The site on IraM, an anti-adapter protein from Cronobacter, poses a mixed chemical problem. Aromatic and aliphatic side chains on its strands and helices lie close to arginines and exposed backbone, so an antibody Fv has to cover greasy surface without leaving polar groups buried and unpaired. All structures and binding changes here come from computation, not experiment.

Target sequence: MNWRVVDSVVSTDTNSVFTLISSQQSFKLILWYKATFYLSSGDTLSINGASITVNNHPVELTLYRTTVYNARFWQTIVNSNTHCAGNHRQSVGRCGYRRKCKLLYCPFQKH

Starting Fv: VH: QITLKESGPTLVKPTQTLTLTCTFSGFSLSTSDVVVSWIRQPPGKALEWLASILLVDLKEYNPSLKSRLTVTKDTSKNQVVLTMTNMDPVDTATYYCARSGEDGFPYWGQGTLVTVSS VL: DIQMTQSPSSLSTSVGDRVTITCRASQDVIFLLAWYQQKPGKAPKLLIYDADSLESGVASRFSGSGSGTDFTFTISSLQPEDVATYFCQQSFYTPETFGQGTKLEIK

Computed backbone of the complex, before any changes:
Amino acid sequence: MNWRVVDSVVSTDTNSVFTLISSQQSFKLILWYKATFYLSSGDTLSINGASITVNNHPVELTLYRTTVYNARFWQTIVNSNTHCAGNHRQSVGRCGYRRKCKLLYCPFQKH
Amino acid sequence: QITLKESGPTLVKPTQTLTLTCTFSGFSLSTSDVVVSWIRQPPGKALEWLASILLVDLKEYNPSLKSRLTVTKDTSKNQVVLTMTNMDPVDTATYYCARSGEDGFPYWGQGTLVTVSS
Amino acid sequence: DIQMTQSPSSLSTSVGDRVTITCRASQDVIFLLAWYQQKPGKAPKLLIYDADSLESGVASRFSGSGSGTDFTFTISSLQPEDVATYFCQQSFYTPETFGQGTKLEIK
């Protein structure tokens, strides 16, 4: 089954990612996971048991939790001071989460 | 009207495998995006979440029980099935299936008491 | 696993009284906390979700409050049909965990 990635938010405190995904039927899930990368908006996700494929490439994700979409929860994640939602991503070297963020690759840096 | 109903054996011997079925009415697993969970309650004790399954075969298991649990769905029968291996007397409980909402479980089956004894 | 500690374990009070039950999570669960009513031999009934949101079809005398680790459930004016066990549940962490319950009786 194919899911489309709607958006991702990095939790710098826990070094983890929350990703909102949507099915063809507009059913929405929030994935909470640890990885060295993030899922980008528009990516196609296929989940088959423990196996996860992003844009037809196998990936390694450690899923902490999958929940049914909760709009209040998602807005809390997006608006958290300790969560990185792309607010500072266009200015290299000015990221307010730089000392706290332990991700190997910043999901919001194109350089 | 949405209803869920558990069915299966009420008495199981130690070491046997328990198989429970949750049957849905008032909606279709093939046309509805729903999360179904199995939850048990030992007599006089707190509820314990066991497993969850989505229509698309995405599954979560309680880590303490993961090696003993399998959850599957059969959309043609409108059913979700829980299998629990190596039953022990401490597994005696009422077993519920439930449907998730945004938070918590707004829909529950009536529950089925499973007694594990020799 | 997240421990959910309820207080009190039992409560006996009169019709019309205000009832207060507390729930403490061992870690921050934000507001992903639900409250249930369970009568003997019956499945749990969801009353409150997201700490303070009333489930559809549930009487307005039931309410919830709190965030983080400390949560409160209130019945503003106890009715005879409210005799039951009440318990909380967090859904932020896997496994989802439930409180041990508070048995509510009428004097």
């Amino acid at each position: 089954m194919n899911w489309r990635v709607v958006d991702s938010v990095v939790s710098t405190d826990t070094n983890s990612v929350f990703t909102l995904i949507s099915s063809q039927q507009s059913f929405k899930l929030i994935l909470w996971y640890k990885a060295t990368f993030y899922l980008s908006s528009g990516d196609t996700l296929s989940i088959n048991g423990a196996s996860i494929t992003v844009n037809n490439h196998p990936v390694e994700l450690t899923l902490y939790r999958t929940t049914v979409y909760n709009a209040r929860f998602w807005q809390t994640i997006v608006n958290s001071n300790t969560h990185c939602a792309g607010n500072h991503r266009q200015s290299v070297g000015r990221c307010g989460y730089r000392r706290k963020c332990k991700l190997l690759y910043c999901p919001f840096q194109k350089h | 009207q949405i209803t869920l109903k558990e069915s299966g054996p009420t008495l199981v011997k130690p070491t046997q495998t328990l198989t429970l079925t949750c049957t849905f009415s008032g909606f279709s697993l093939s046309t509805s995006d729903v999360v179904v969970s199995w939850i048990r309650q030992p007599p006089g004790k707190a509820l314990e979440w066991l497993a969850s399954i989505l229509l698309v075969d995405l599954k979560e298991y309680n880590p303490s029980l993961k090696s003993r649990l399998t959850v599957t769905k059969d959309t043609s029968k409108n059913q979700v099935v829980l299998t629990m291996t190596n039953m022990d007397p401490v597994d005696t409980a009422t077993y519920y299936c439930a449907r998730s909402g945004e938070d918590g479980f707004p829909y529950w089956g009536q529950g089925t008491l499973v007694t594990v004894s020799s | 696993d997240i421990q959910m500690t309820q207080s009190p374990s039992s409560l006996s009070t009169s019709v019309g009284d205000r009832v207060t039950i507390t729930c403490r999570a061992s870690q921050d669960v934000i507001f992903l906390l639900a409250w249930y009513q369970q009568k003997p031999g019956k499945a749990p009934k969801l009353l409150i979700y997201d700490a303070d949101s009333l489930e559809s079809g549930v009487a307005s005398r039931f309410s919830g409050s709190g965030s983080g680790t400390d949560f409160t459930f209130t019945i503003s004016s106890l009715q005879p049909e409210d005799v039951a066990t009440y318990f909380c549940q967090q859904s932020f962490y896997t496994p989802e965990t439930f409180g041990q319950g508070t048995k509510l009786e009428i004097k």

Numbering runs sequentially along each chain. Antibody residues are marked heavy or light, and unmarked residues belong to the target.

The first candidate is light F31->L in CDR-L1, where the phenylalanine lies against R72, F73 and T76 on a target helix. It outperforms the start in silico and becomes the working design. Leucine keeps only the R72 contact. Elsewhere, heavy E60 settles against R65 and light F92 against F18, while CDR-H2 loses some packing, so the benefit may come from a shift in how the Fv sits.

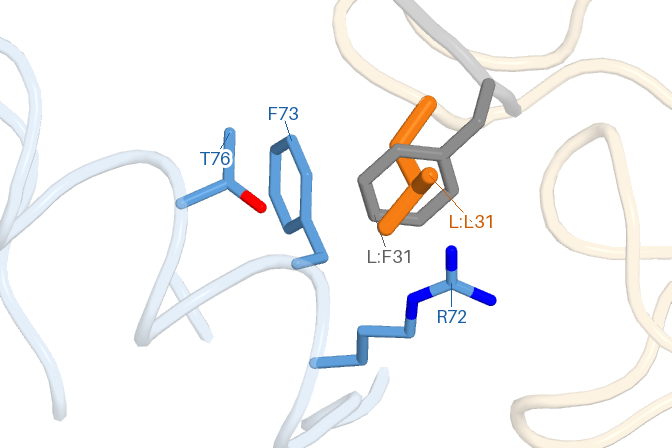
Light F31->L beside R72, F73 and T76, with the old side chain gray, the new one orange and target residues blue. These views use one predicted model apiece and draw its polar contacts as dashes; some don't hold up in repeat predictions, and the text doesn't count them.

Next is light I30->N + light D52->E. The isoleucine touches F73, and the aspartate, in CDR-L2, forms a salt bridge with R72. The pair scores below the working design and is dropped. Both contacts survive and the asparagine adds a hydrogen bond to T76, but light F92 loses its F18 contact and a backbone hydrogen bond to R65. An amide may be a poor neighbor for the F73 ring, though that swap is never tested alone.

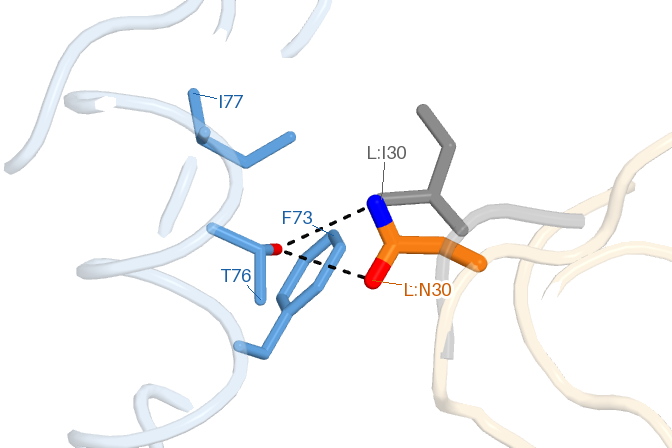
Light I30->N with F73, T76 and I77.

Heavy D33->N changes a CDR-H1 residue that only grazes F27. It is predicted to boost binding and is carried forward. Asparagine rests against F27 and V68 and hydrogen-bonds to the K28 backbone, while heavy L55 and heavy V56 pick up F27 and W3, respectively. The likely advantage is that it keeps aspartate's size, sheds a charge beside nonpolar groups and can donate a hydrogen bond.

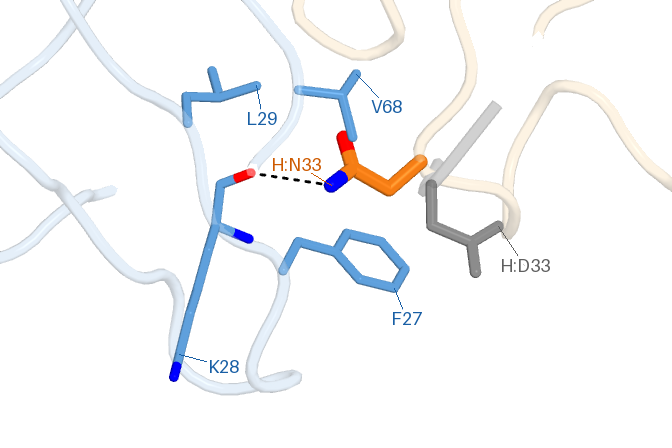
Heavy D33->N among F27, K28, L29 and V68.

Light L31->Q puts an amide in place of the leucine touching R72. This candidate underperforms in silico, so leucine stays. Glutamine still meets R72 and hydrogen-bonds to T76, but light S53 loses its bond to R72. The new bond probably does not repay that loss and the cost of stripping water from the amide.

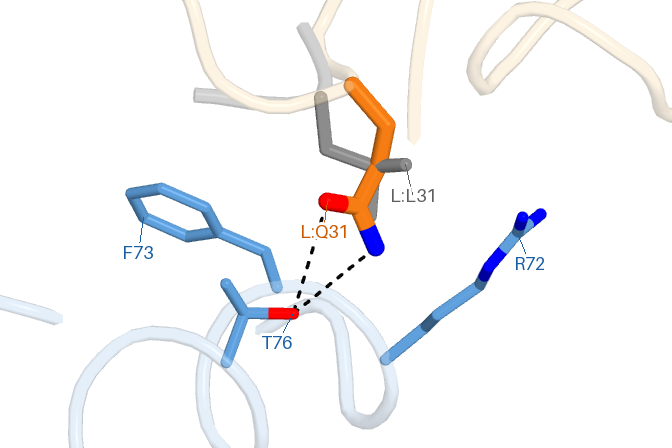
Light L31->Q near R72, F73 and T76.

Heavy N33->Q + light F92->Y alters both chains. The asparagine contacts F27, V68 and the K28 backbone, while the CDR-L3 phenylalanine sits among F18, W32 and F73. The combination scores far below the working design and is discarded. Glutamine touches M1 and F27 but gives up V68 and the K28 bond. Tyrosine keeps its aromatic neighbors but loses the backbone bond to R65. Either swap could be responsible.

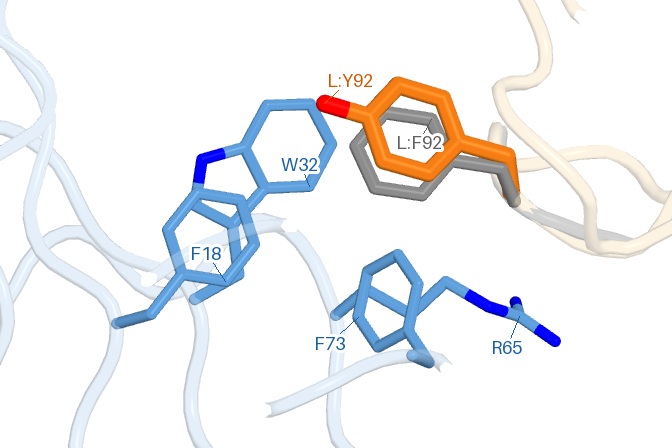
Light F92->Y with F18, W32, R65 and F73.

Heavy E60->P replaces a CDR-H2 glutamate that forms a salt bridge with R65 and a hydrogen bond with the T66 backbone. It is predicted to diminish binding sharply, and glutamate is retained. No reliable bound arrangement emerges, so there are no new contacts to read. Proline cannot supply either interaction and may also distort the local backbone.

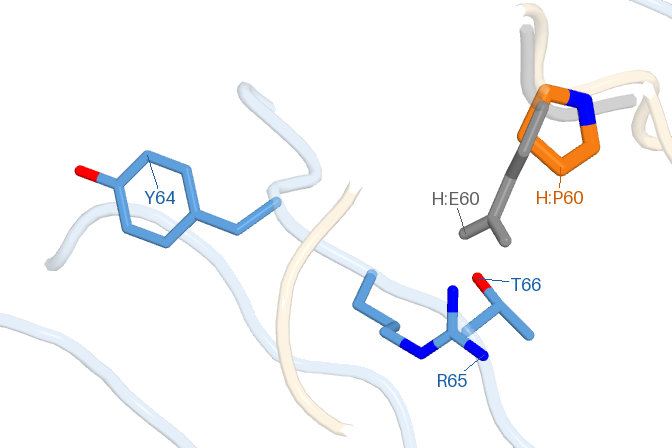
Heavy E60->P beside Y64, R65 and T66.

In CDR-H3, heavy F105->Q + heavy P106->V changes two residues with no consistent target contact. The pair scores above the working design, and both swaps are kept. Neither new residue holds a contact either, yet heavy V35 now meets V68, heavy V56 meets I47 and heavy L58 meets L63. An indirect effect on loop shape or chain pairing is plausible, and the credit cannot be divided.

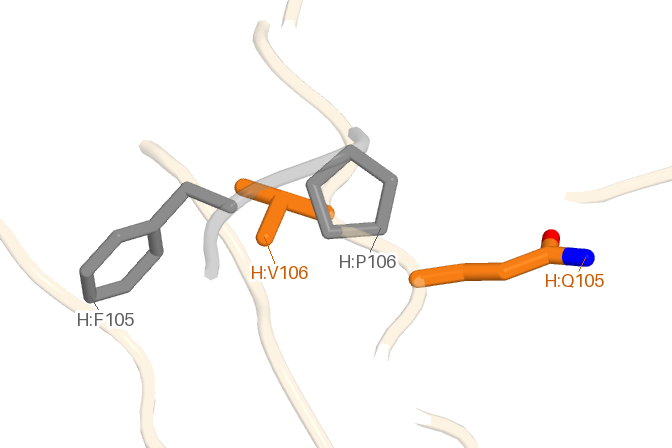
Heavy F105->Q + heavy P106->V, with the old binder overlaid on the new pose and no target residue near enough to draw.

Light D52->E, now on its own, lengthens the acid paired with R72. Predicted binding is essentially unchanged, so aspartate remains. Glutamate preserves the salt bridge and adds packing against the arginine. Either acid seems to serve, which casts more suspicion on light I30->N in the earlier pair.

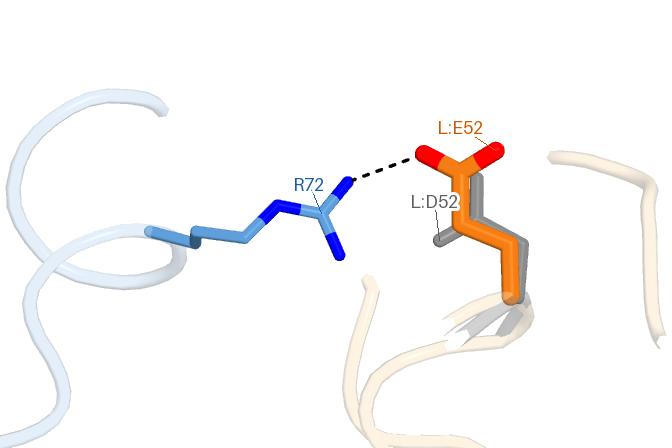
Light D52->E next to R72.

Heavy L58->I + heavy V106->I involves a leucine touching I47, L63 and T66 and a valine with no lasting target contact. The candidate scores about level with the working design and is not adopted. Heavy I58 keeps I47 and T66 but loses L63, and heavy I106 stays off the target. Similar aliphatic side chains appear to be tolerated.

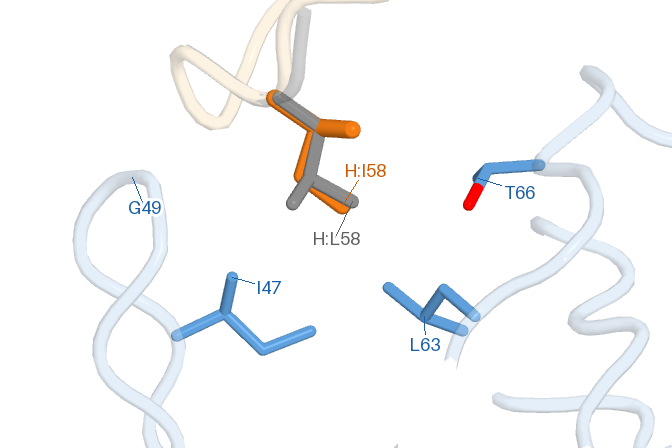
Heavy L58->I with I47, G49, L63 and T66.

Light I30->F enlarges the residue lying against F73. In silico it makes little difference, and isoleucine stays. The ring reaches T76 as well as F73, but isoleucine may already cover the useful surface.

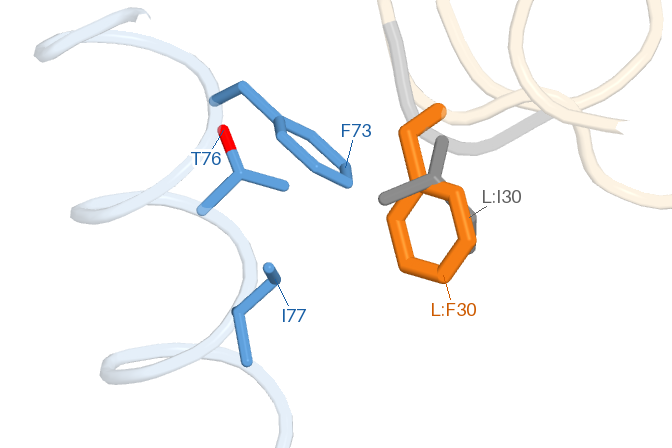
Light I30->F alongside F73, T76 and I77.

Heavy N33->W puts an indole where asparagine meets F27, V68 and the K28 backbone. It underperforms badly in silico and is rejected. Tryptophan spreads over M1, W3 and F27, but the V68 contact and K28 bond disappear, along with several CDR-H2 contacts. As with glutamine, a larger side chain seems unable to occupy the niche that asparagine fits.

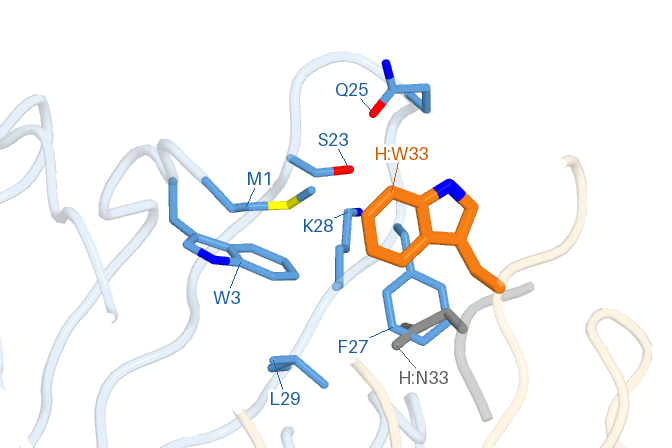
Heavy N33->W with nearby residues including M1, W3, F27 and K28.

Light E96->S changes the CDR-L3 glutamate that lies against R65 and forms a salt bridge with it. This scores far below the working design, which keeps its glutamate. The complex cannot be modelled with confidence, but serine is short and neutral, so the missing charge pair is the likely cause.

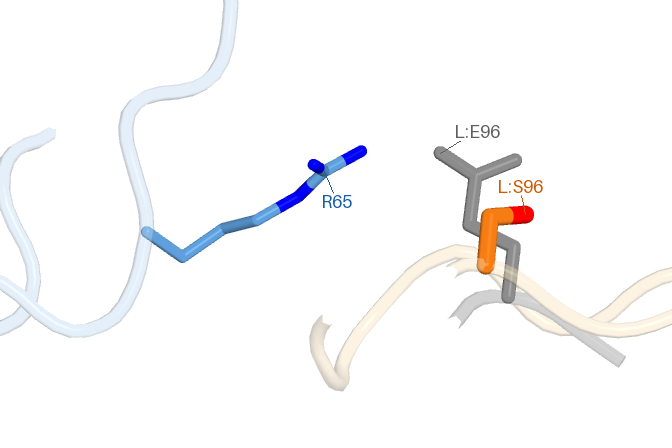
Light E96->S beside R65.

In heavy E102->N + light S91->D, the CDR-H3 glutamate touches Y69 and hydrogen-bonds to the K28 backbone, while the CDR-L3 serine bonds to R65 through its own backbone. Together the swaps are predicted to diminish binding greatly, and neither is kept. Aspartate retains the backbone bond and adds a salt bridge to R65. However, heavy N102 touches only F27, and heavy N33 also loses its K28 bond. Losing both K28 bonds could explain the drop, as could crowding another acid around R65.

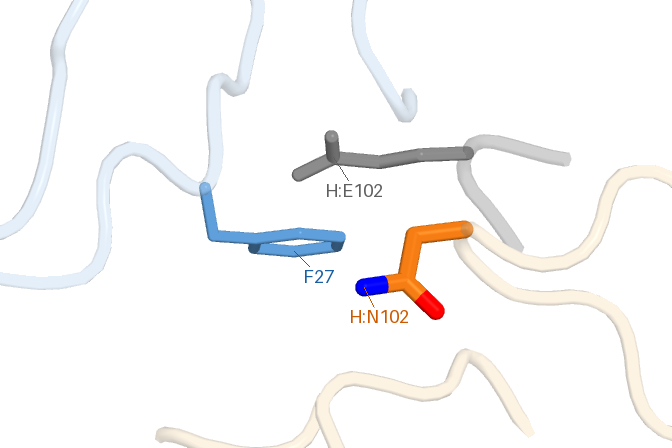
Heavy E102->N near F27, with the old binder overlaid on the new pose.

Light F92->L replaces the ring that sits among F18, W32 and F73. It scores roughly even with the working design, so phenylalanine remains. Leucine holds W32 and F73 but misses F18, and heavy L58 slips off L63. Hydrophobic bulk may matter more here than aromaticity.

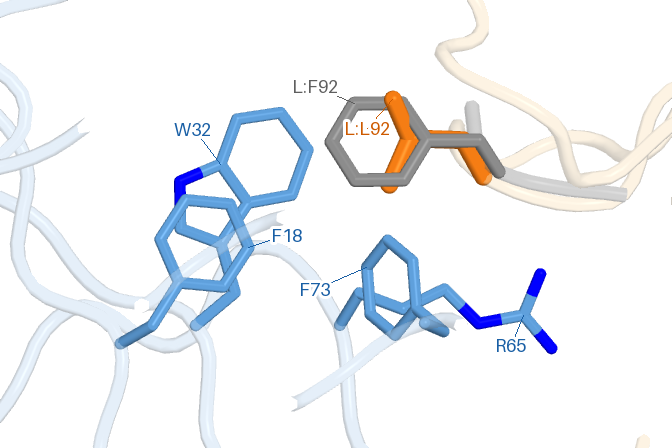
Light F92->L among F18, W32, R65 and F73.

Heavy V35->T + light L31->F changes a CDR-H1 valine touching V68 and the leucine touching R72. Predicted binding hardly moves, and the working design stands. Threonine only brushes V68, while phenylalanine again spans R72, F73 and T76. Light S53 loses its bond to R72, and light T94 gains one to R65. The swaps may offset each other, or leucine's earlier advantage may depend on its surroundings; the contacts do not settle it.

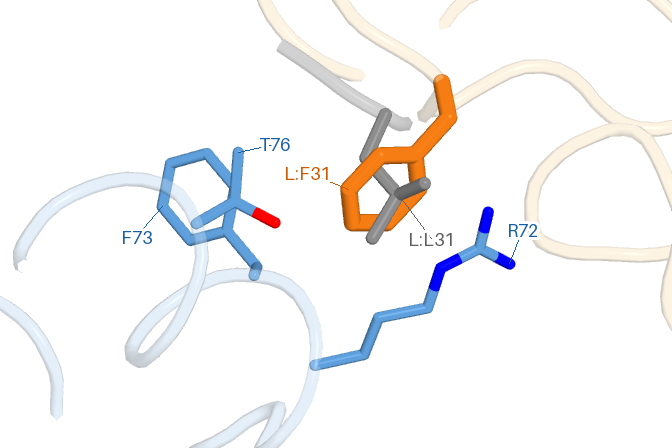
Light L31->F with R72, F73 and T76.

The best design overall carries heavy D33->N + heavy F105->Q + heavy P106->V + light F31->L. It far outperforms the start in silico, and its interface is modelled with confidence.

Final Fv: VH: QITLKESGPTLVKPTQTLTLTCTFSGFSLSTSNVVVSWIRQPPGKALEWLASILLVDLKEYNPSLKSRLTVTKDTSKNQVVLTMTNMDPVDTATYYCARSGEDGQVYWGQGTLVTVSS VL: DIQMTQSPSSLSTSVGDRVTITCRASQDVILLLAWYQQKPGKAPKLLIYDADSLESGVASRFSGSGSGTDFTFTISSLQPEDVATYFCQQSFYTPETFGQGTKLEIK

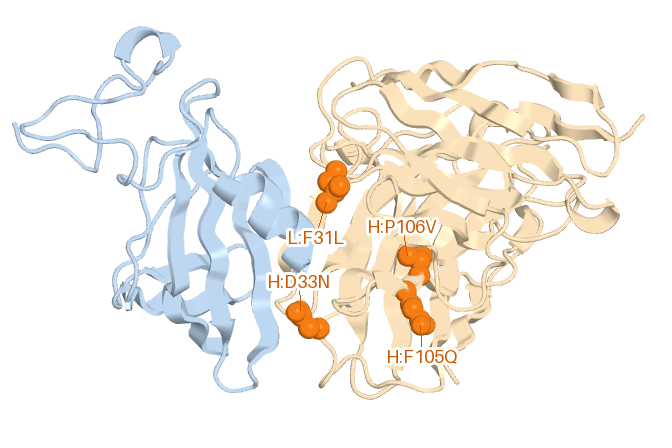
The final complex, with the target pale blue, the binder pale orange and side chains that differ from the start as orange spheres.

For this target, the predictions favor glutamates at heavy 60 and light 96 to pair with R65. They also favor hydrogen bonds to the K28 backbone from a compact, neutral asparagine at heavy 33 and, less certainly, glutamate at heavy 102. Either acid at light 52 suits R72.

Around those polar anchors, the favored design uses moderate hydrophobic bulk: heavy 54, 55, 56 and 58 over the strands, light 30 and 32 against F73, leucine at light 31, and phenylalanine or leucine at light 92 against W32 and F73. Heavy Q105 and heavy V106 are worth keeping together despite their lack of direct contact. The predictions argue against removing either glutamate at R65, enlarging heavy 33, or putting amides on CDR-L1 to reach T76, where added contact never comes with a computed gain.